The surface that this nanobody covers on the target, a DUF6683 family protein from Halomonas desiderata, is formed by two helical stretches and a loop. Leucine, isoleucine and tyrosine side chains give it nonpolar patches, interspersed with amides and acidic groups. The target sequence may represent only one domain of the protein.

Target sequence: MASQFDELLRYNQMDPTDLADALTAYTVVMWLVANDRLDGQSDPARLKAVSEQIGPQFRAAPELRSLSPEQRAAEYERVAAMSLYGIAAYTAFEQKGDRSAKAELQAAAQESMQRVGWDLAALDITHRGFKPRR

Starting nanobody: EVQLVESGGGLVQAGGSLRLSCVASGIIVSKNTMAWYRQPPGNERDWVATIYQDSTIYADSVKGRFTVSRDNAKNTLYLQMNSLEPEDTATYYCWDLKNKIWGQGTLVTVSS

Residues are numbered sequentially along each chain, without an antibody numbering scheme. The nanobody's CDR2 lies against the target helix bearing Gln4, Glu7, Leu8, Tyr11 and Asn12, and reaches across to the helical stretch from Leu84 to Gln95. CDR3 and several framework residues also meet that stretch, while CDR1 and CDR3 both touch the target loop from Leu38 to Ser42.

All structures and outcomes described here are computed predictions of binding, with no measurement behind them. Each mutant is made from the working design, the best design up to that point, and is compared with it.

K31T, in CDR1, leaves the predicted stability of the complex essentially unchanged. The binder's Lys31 rests against Gln41 of the target loop, whereas the shorter threonine only grazes Gly40. The contact with Gln41 therefore seems to contribute little, and the working design retains lysine.

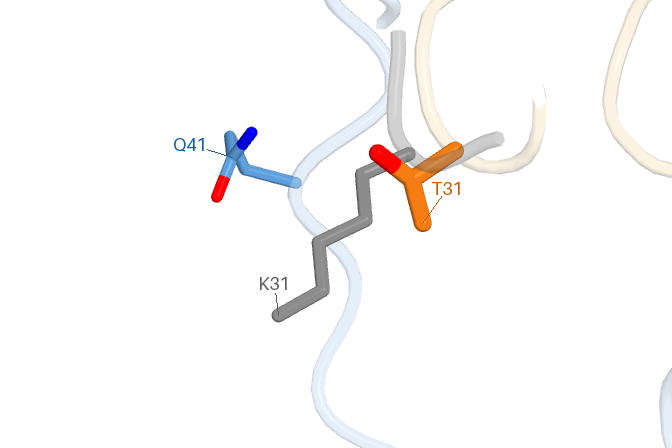
K31T beside target Gln41, with the old side chain in gray, the new one in orange and the target's residues in blue. Each close-up shows one of several predicted models, with close polar atoms joined by dashes; the text counts only contacts that most of the models share.

Y52P, in CDR2, is computed to be strongly unfavorable. The ring of the binder's Tyr52 contacts target Leu8, Leu38 and Ile87, drawing on both helical stretches and the loop at once. With proline, the model finds no reliable binding arrangement. Proline cannot span these nonpolar side chains and also constrains the backbone, and either effect could account for the loss.

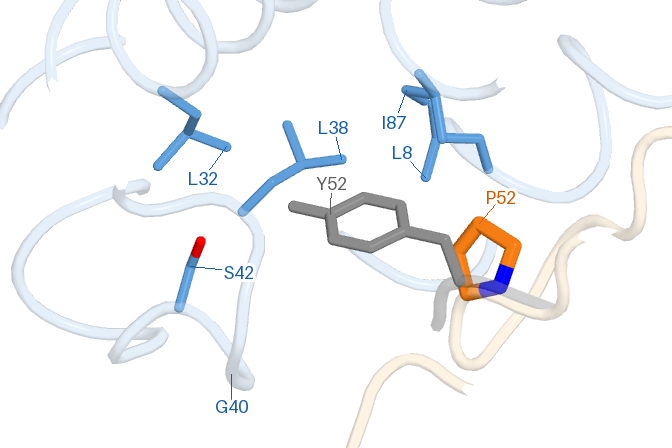
Y52P laid onto the earlier design's pose, among target residues including Leu8, Leu38 and Ile87.

The CDR2 mutation D54N makes the nanobody more likely to bind, by the model. Asp54 lies against target Tyr11. Asparagine preserves that contact, adds one with Glu7 and forms a hydrogen bond to the Glu7 backbone. The amide is about the size of the carboxylate it replaces, but it can donate a hydrogen bond and brings no negative charge toward the glutamate, which plausibly explains the gain. D54N enters the working design.

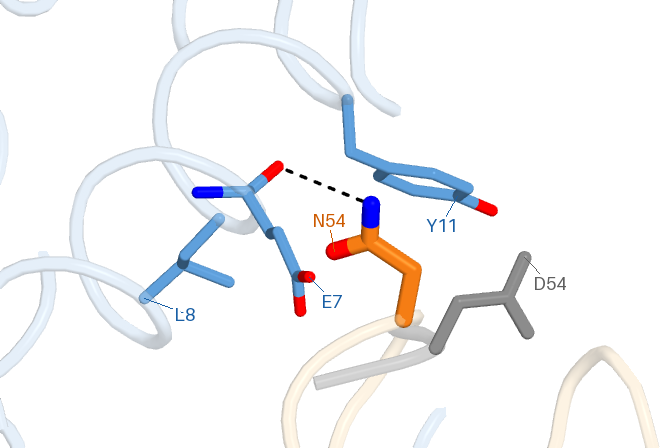
D54N with target Glu7, Leu8 and Tyr11.

At the next position, S55D is predicted to destabilize the complex severely. The binder's Ser55 hydrogen-bonds to the backbone of target Gln4 and sits against Leu8, but the aspartate mutant cannot be placed on the target with confidence. A larger, charged group is probably hard to accommodate so close to the helix, with a leucine and the acidic Glu7 nearby.

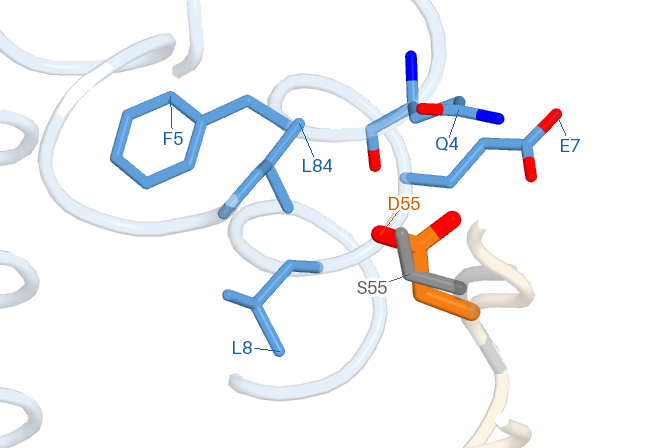
S55D near target Gln4, Glu7 and Leu8.

I57L, also in CDR2, is computed to be unfavorable. The binder's Ile57 covers a nonpolar patch made of target Leu84, Ile87 and Ala88, of which leucine holds only Leu84. The two side chains are isomers that branch at different carbons, so the result suggests that shape matters here as well as hydrophobicity.

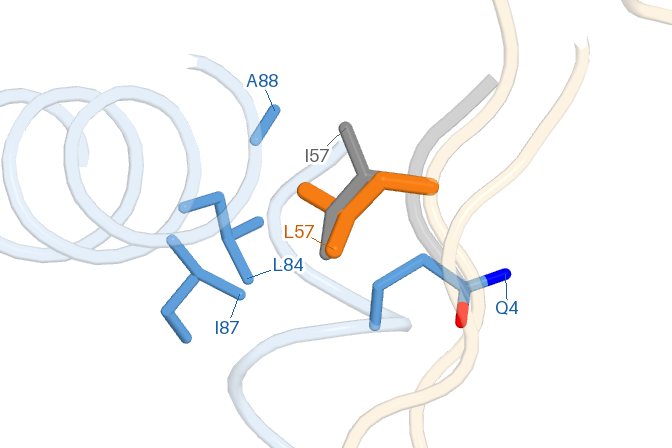
I57L with target Gln4, Leu84, Ile87 and Ala88.

In CDR3, W95N leaves the nanobody less likely to bind, by the model. The indole of Trp95 lies against target Glu94 and Gln95, while asparagine makes no lasting contact. Elsewhere, the binder's Leu97 exchanges target Glu94 for Thr91, its Trp47 gains target Ala92, and its Asn54 loses the hydrogen bond to Glu7. The new contacts apparently fail to make up for the broad surface of the ring.

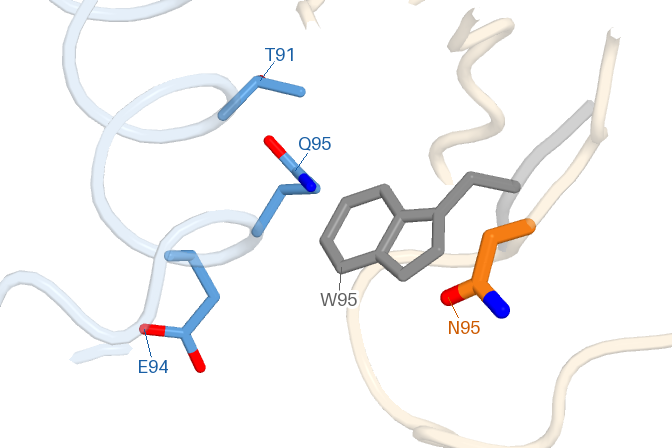
W95N facing target Thr91, Glu94 and Gln95.

W95Y is also predicted to destabilize the complex. Tyrosine is aromatic but smaller than tryptophan, and it only brushes target Glu94. The binder's framework Arg45 now meets target Gln95, and its Leu97 gains Thr91 while losing Leu38 and Glu94. Aromatic character alone seems insufficient, and the full indole may also help to position Leu97.

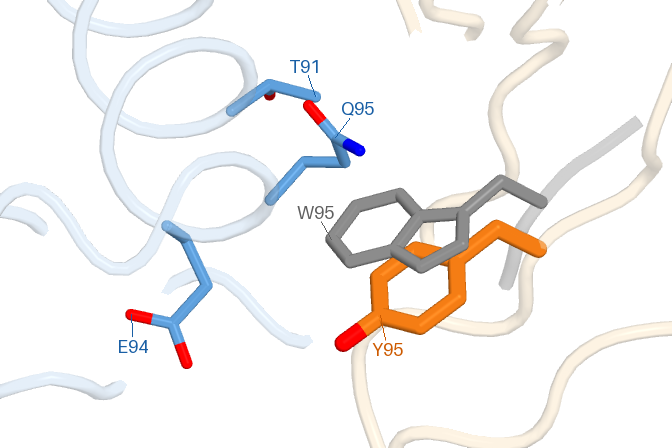
W95Y facing target Thr91, Glu94 and Gln95.

With K98N, in CDR3, the computed effect is highly unfavorable. The binder's Lys98 lies against target Asp39, and asparagine both keeps that contact and adds a hydrogen bond to the Asp39 backbone. The contacts alone thus do not explain the outcome. One possibility is that the lysine's positive charge attracts the acidic residue even without a defined salt bridge.

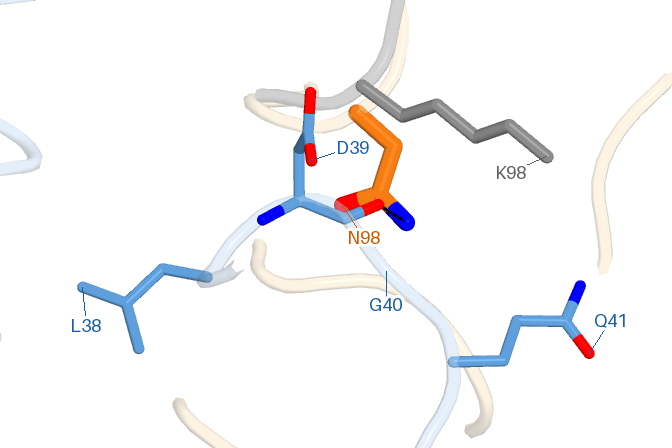
K98N beside target Leu38, Asp39, Gly40 and Gln41.

K98T, by the model, makes binding far less likely. The lysine's contact with target Asp39 gives way to a complex with no well-defined arrangement. Threonine and asparagine are both short and neutral, so the two results point to a need for charge, reach or both, without separating them. Lys98 stays.

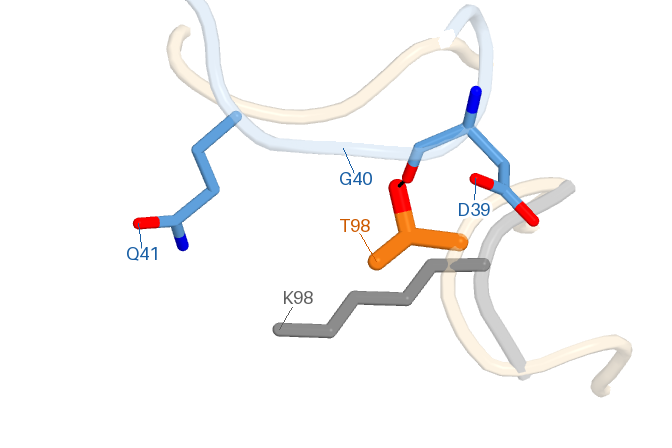
K98T beside target Asp39, Gly40 and Gln41.

The CDR2 mutation S55A is predicted to stabilize the complex. Serine's hydrogen bond to the backbone of target Gln4 is lost, and the alanine methyl rests against Gln4 instead. Meanwhile, the binder's Thr56 gains a hydrogen bond to Gln4, and its Trp47 reaches target Ala92. Taken with the aspartate mutant, this suggests that the site suits a small, uncharged side chain and can do without the hydroxyl. The working design now carries D54N/S55A.

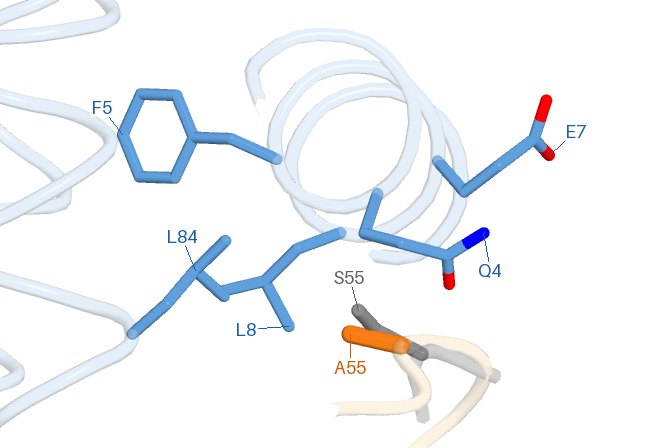
S55A near target Gln4, Glu7 and Leu8.

I57L, made in this new background, is again computed to be unfavorable. This time leucine touches the same target residues as isoleucine, namely Leu84, Ile87 and Ala88, although the binder's Trp47 loses Ala92. The local contacts offer no clear explanation. A subtler difference in fit, or the preference of the β-branched isoleucine for an extended backbone, would be consistent with both leucine results.

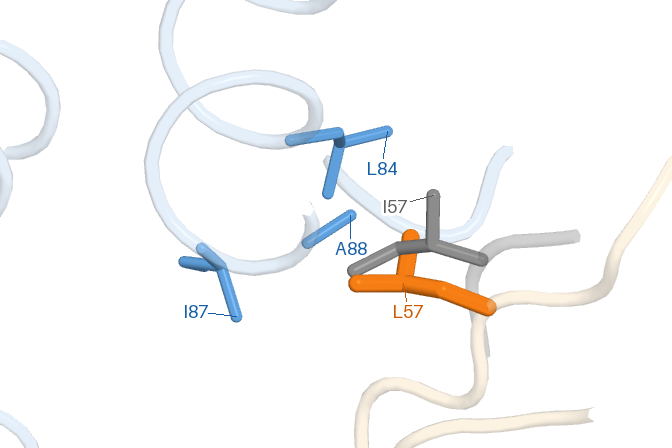
I57L in the D54N/S55A background, with target Leu84, Ile87 and Ala88.

Q53G, in CDR2, lowers the modelled likelihood of binding. The binder's Gln53 lies along target Leu8 and Tyr11 and hydrogen-bonds to Asn12 and Ser42, linking helix and loop. Glycine makes only glancing contact with Tyr11 and Gln41. The binder's Trp47 also loses target Ala92, and its Thr50 loses a hydrogen bond to target Thr91. Removing the side chain probably costs both packing and polar anchoring.

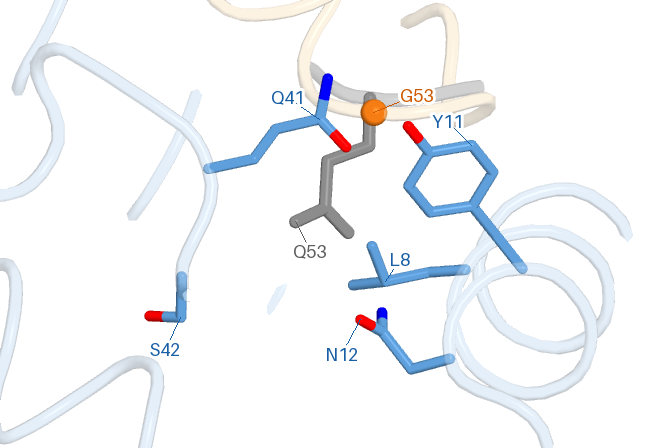
Q53G with target Leu8, Tyr11, Asn12, Gln41 and Ser42.

A large predicted destabilization follows from L97D in CDR3. The binder's Leu97 nestles among target Leu38, Asp39, Tyr90 and Glu94, whereas aspartate brings its negative charge close to that of Glu94. Repulsion and the loss of nonpolar packing are the likely causes, and a new hydrogen bond from the binder's Tyr37 to the backbone of target Ala92 does not offset them.

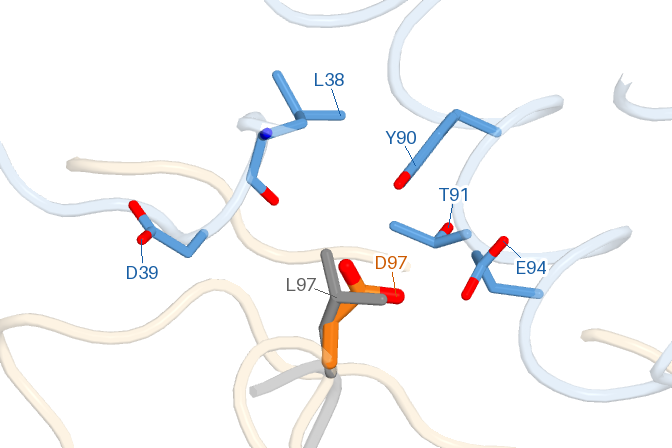
L97D among target Leu38, Asp39, Tyr90, Thr91 and Glu94.

K31R is computed to be about neutral. In the current working design, the binder's Lys31 only skims target Gln41, and the arginine mutant forms a hydrogen bond with that residue from backbone to backbone. Such a bond does not use the side chain. Since lysine, threonine and arginine all fare alike, this CDR1 position appears tolerant, and it is left as lysine.

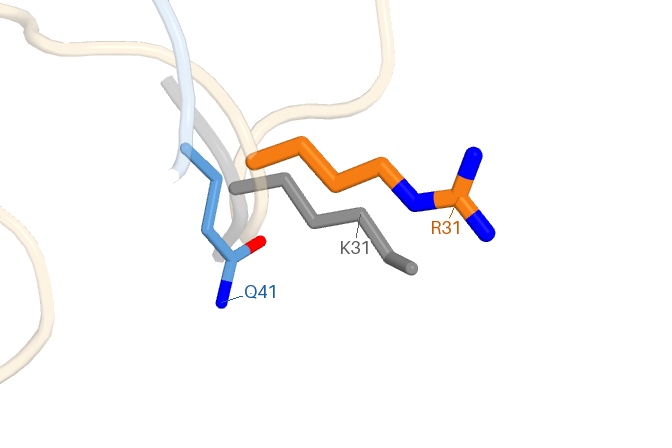
K31R beside target Gln41.

The I57D mutant is much less likely to bind, by the model. Where the binder's isoleucine covers target Leu84, Ile87 and Ala88, aspartate yields no trustworthy complex. Burying a carboxylate on this patch would strip it of water without supplying a polar partner, which may be why the penalty exceeds that of leucine.

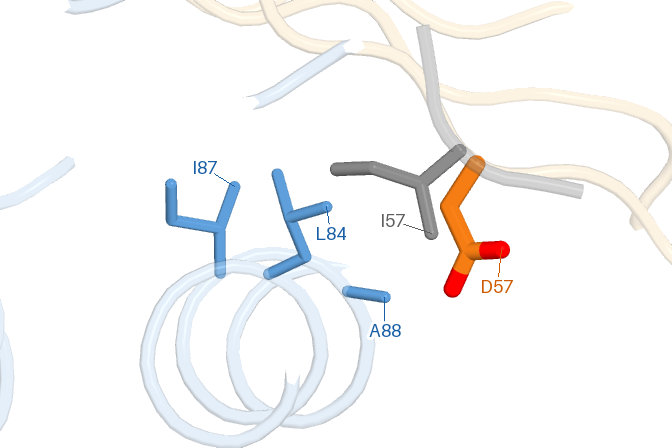
I57D facing target Leu84, Ile87 and Ala88.

For W95Q, the prediction is a less stable complex. Glutamine sustains no contact in place of those that the binder's tryptophan makes with target Glu94 and Gln95. As with tyrosine, the binder's Arg45 meets target Gln95, and its Leu97 shifts from Glu94 to Thr91. Every replacement tried for Trp95 separates Leu97 from Glu94, supporting the inference that the indole both covers the helix and braces its neighbor.

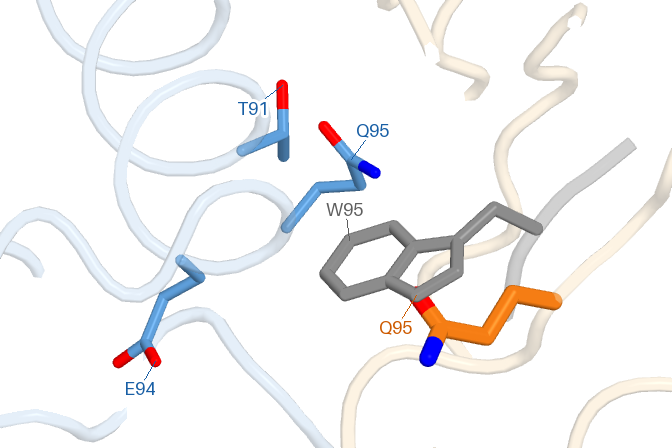
W95Q facing target Thr91, Glu94 and Gln95.

Q53L is computed to be markedly unfavorable, and the model no longer settles on a binding arrangement. Leucine might suit target Leu8 and Tyr11, but it cannot reproduce the glutamine's hydrogen bonds to Asn12 and Ser42. It may fare worse than glycine because it puts nonpolar bulk against those polar groups, where glycine would leave room for water.

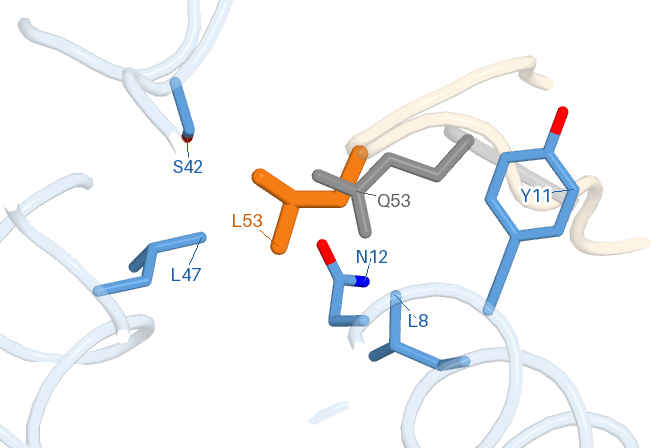
Q53L among target residues including Leu8, Tyr11, Asn12 and Ser42.

T56G, in CDR2, is predicted to stabilize the complex. The binder's Thr56 hydrogen-bonds to target Gln4 through both backbone and side chain, and glycine keeps only the backbone bond. The hydrogen bonds from the binder's Tyr37 and Thr50 to target Thr91 also disappear, as does the contact of its Trp47 with Ala92. These losses do not explain a gain, though glycine may allow the CDR2 turn a less strained conformation. T56G is carried forward.

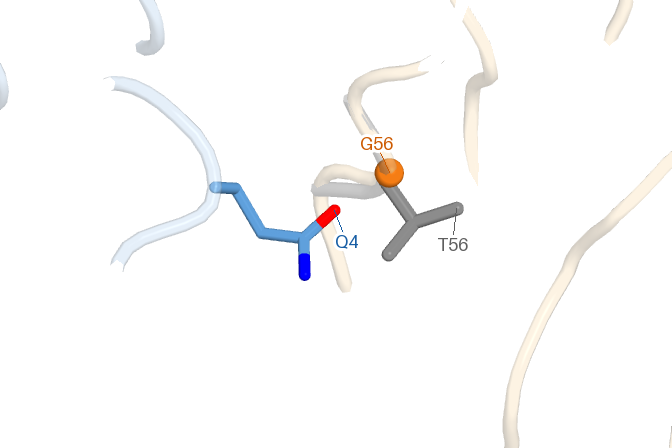
T56G beside target Gln4.

The best design overall is D54N/S55A/T56G. By the model, it is far more likely to bind than the starting nanobody, and its interface is predicted with confidence. The mutations are consecutive in CDR2, and all face the target's N-terminal helix.

Final nanobody: EVQLVESGGGLVQAGGSLRLSCVASGIIVSKNTMAWYRQPPGNERDWVATIYQNAGIYADSVKGRFTVSRDNAKNTLYLQMNSLEPEDTATYYCWDLKNKIWGQGTLVTVSS

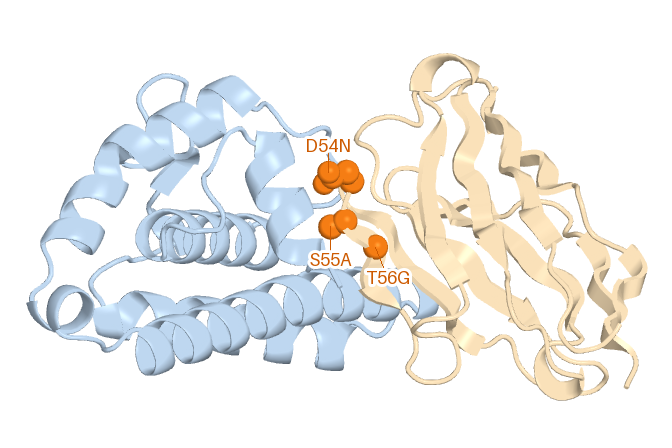
The whole final complex, with the target in pale blue, the binder in pale orange and the side chains that differ from the start as orange spheres.

The predictions favor a binder that covers this target's nonpolar patches with closely fitting side chains. Among the residues tried, that means tyrosine at binder position 52 against target Leu8, Leu38 and Ile87, isoleucine at 57 against Leu84, Ile87 and Ala88, and leucine at 97 between Leu38 and Tyr90. The large ring of tryptophan is preferred at 95, over target Glu94 and Gln95. The polar positions favor glutamine at 53, to reach target Asn12 and Ser42, and lysine at 98, beside Asp39. The binder's Lys100 also forms a salt bridge with target Glu94, although its contribution is untested. Along the N-terminal helix, the model prefers a neutral amide at 54 followed by small residues, alanine at 55 and glycine at 56, while position 31 tolerates the changes tried.

The predictions most consistently disfavor added negative charge, with aspartate faring poorly at binder positions 54, 55, 57 and 97, where it faces acidic or nonpolar surface. They also argue against proline at 52, the loss of the amide at 53, smaller side chains at 95 and short neutral ones at 98. An extra hydrogen bond is no guarantee of better predicted binding on this surface, where shape and charge appear to be the more dependable guides.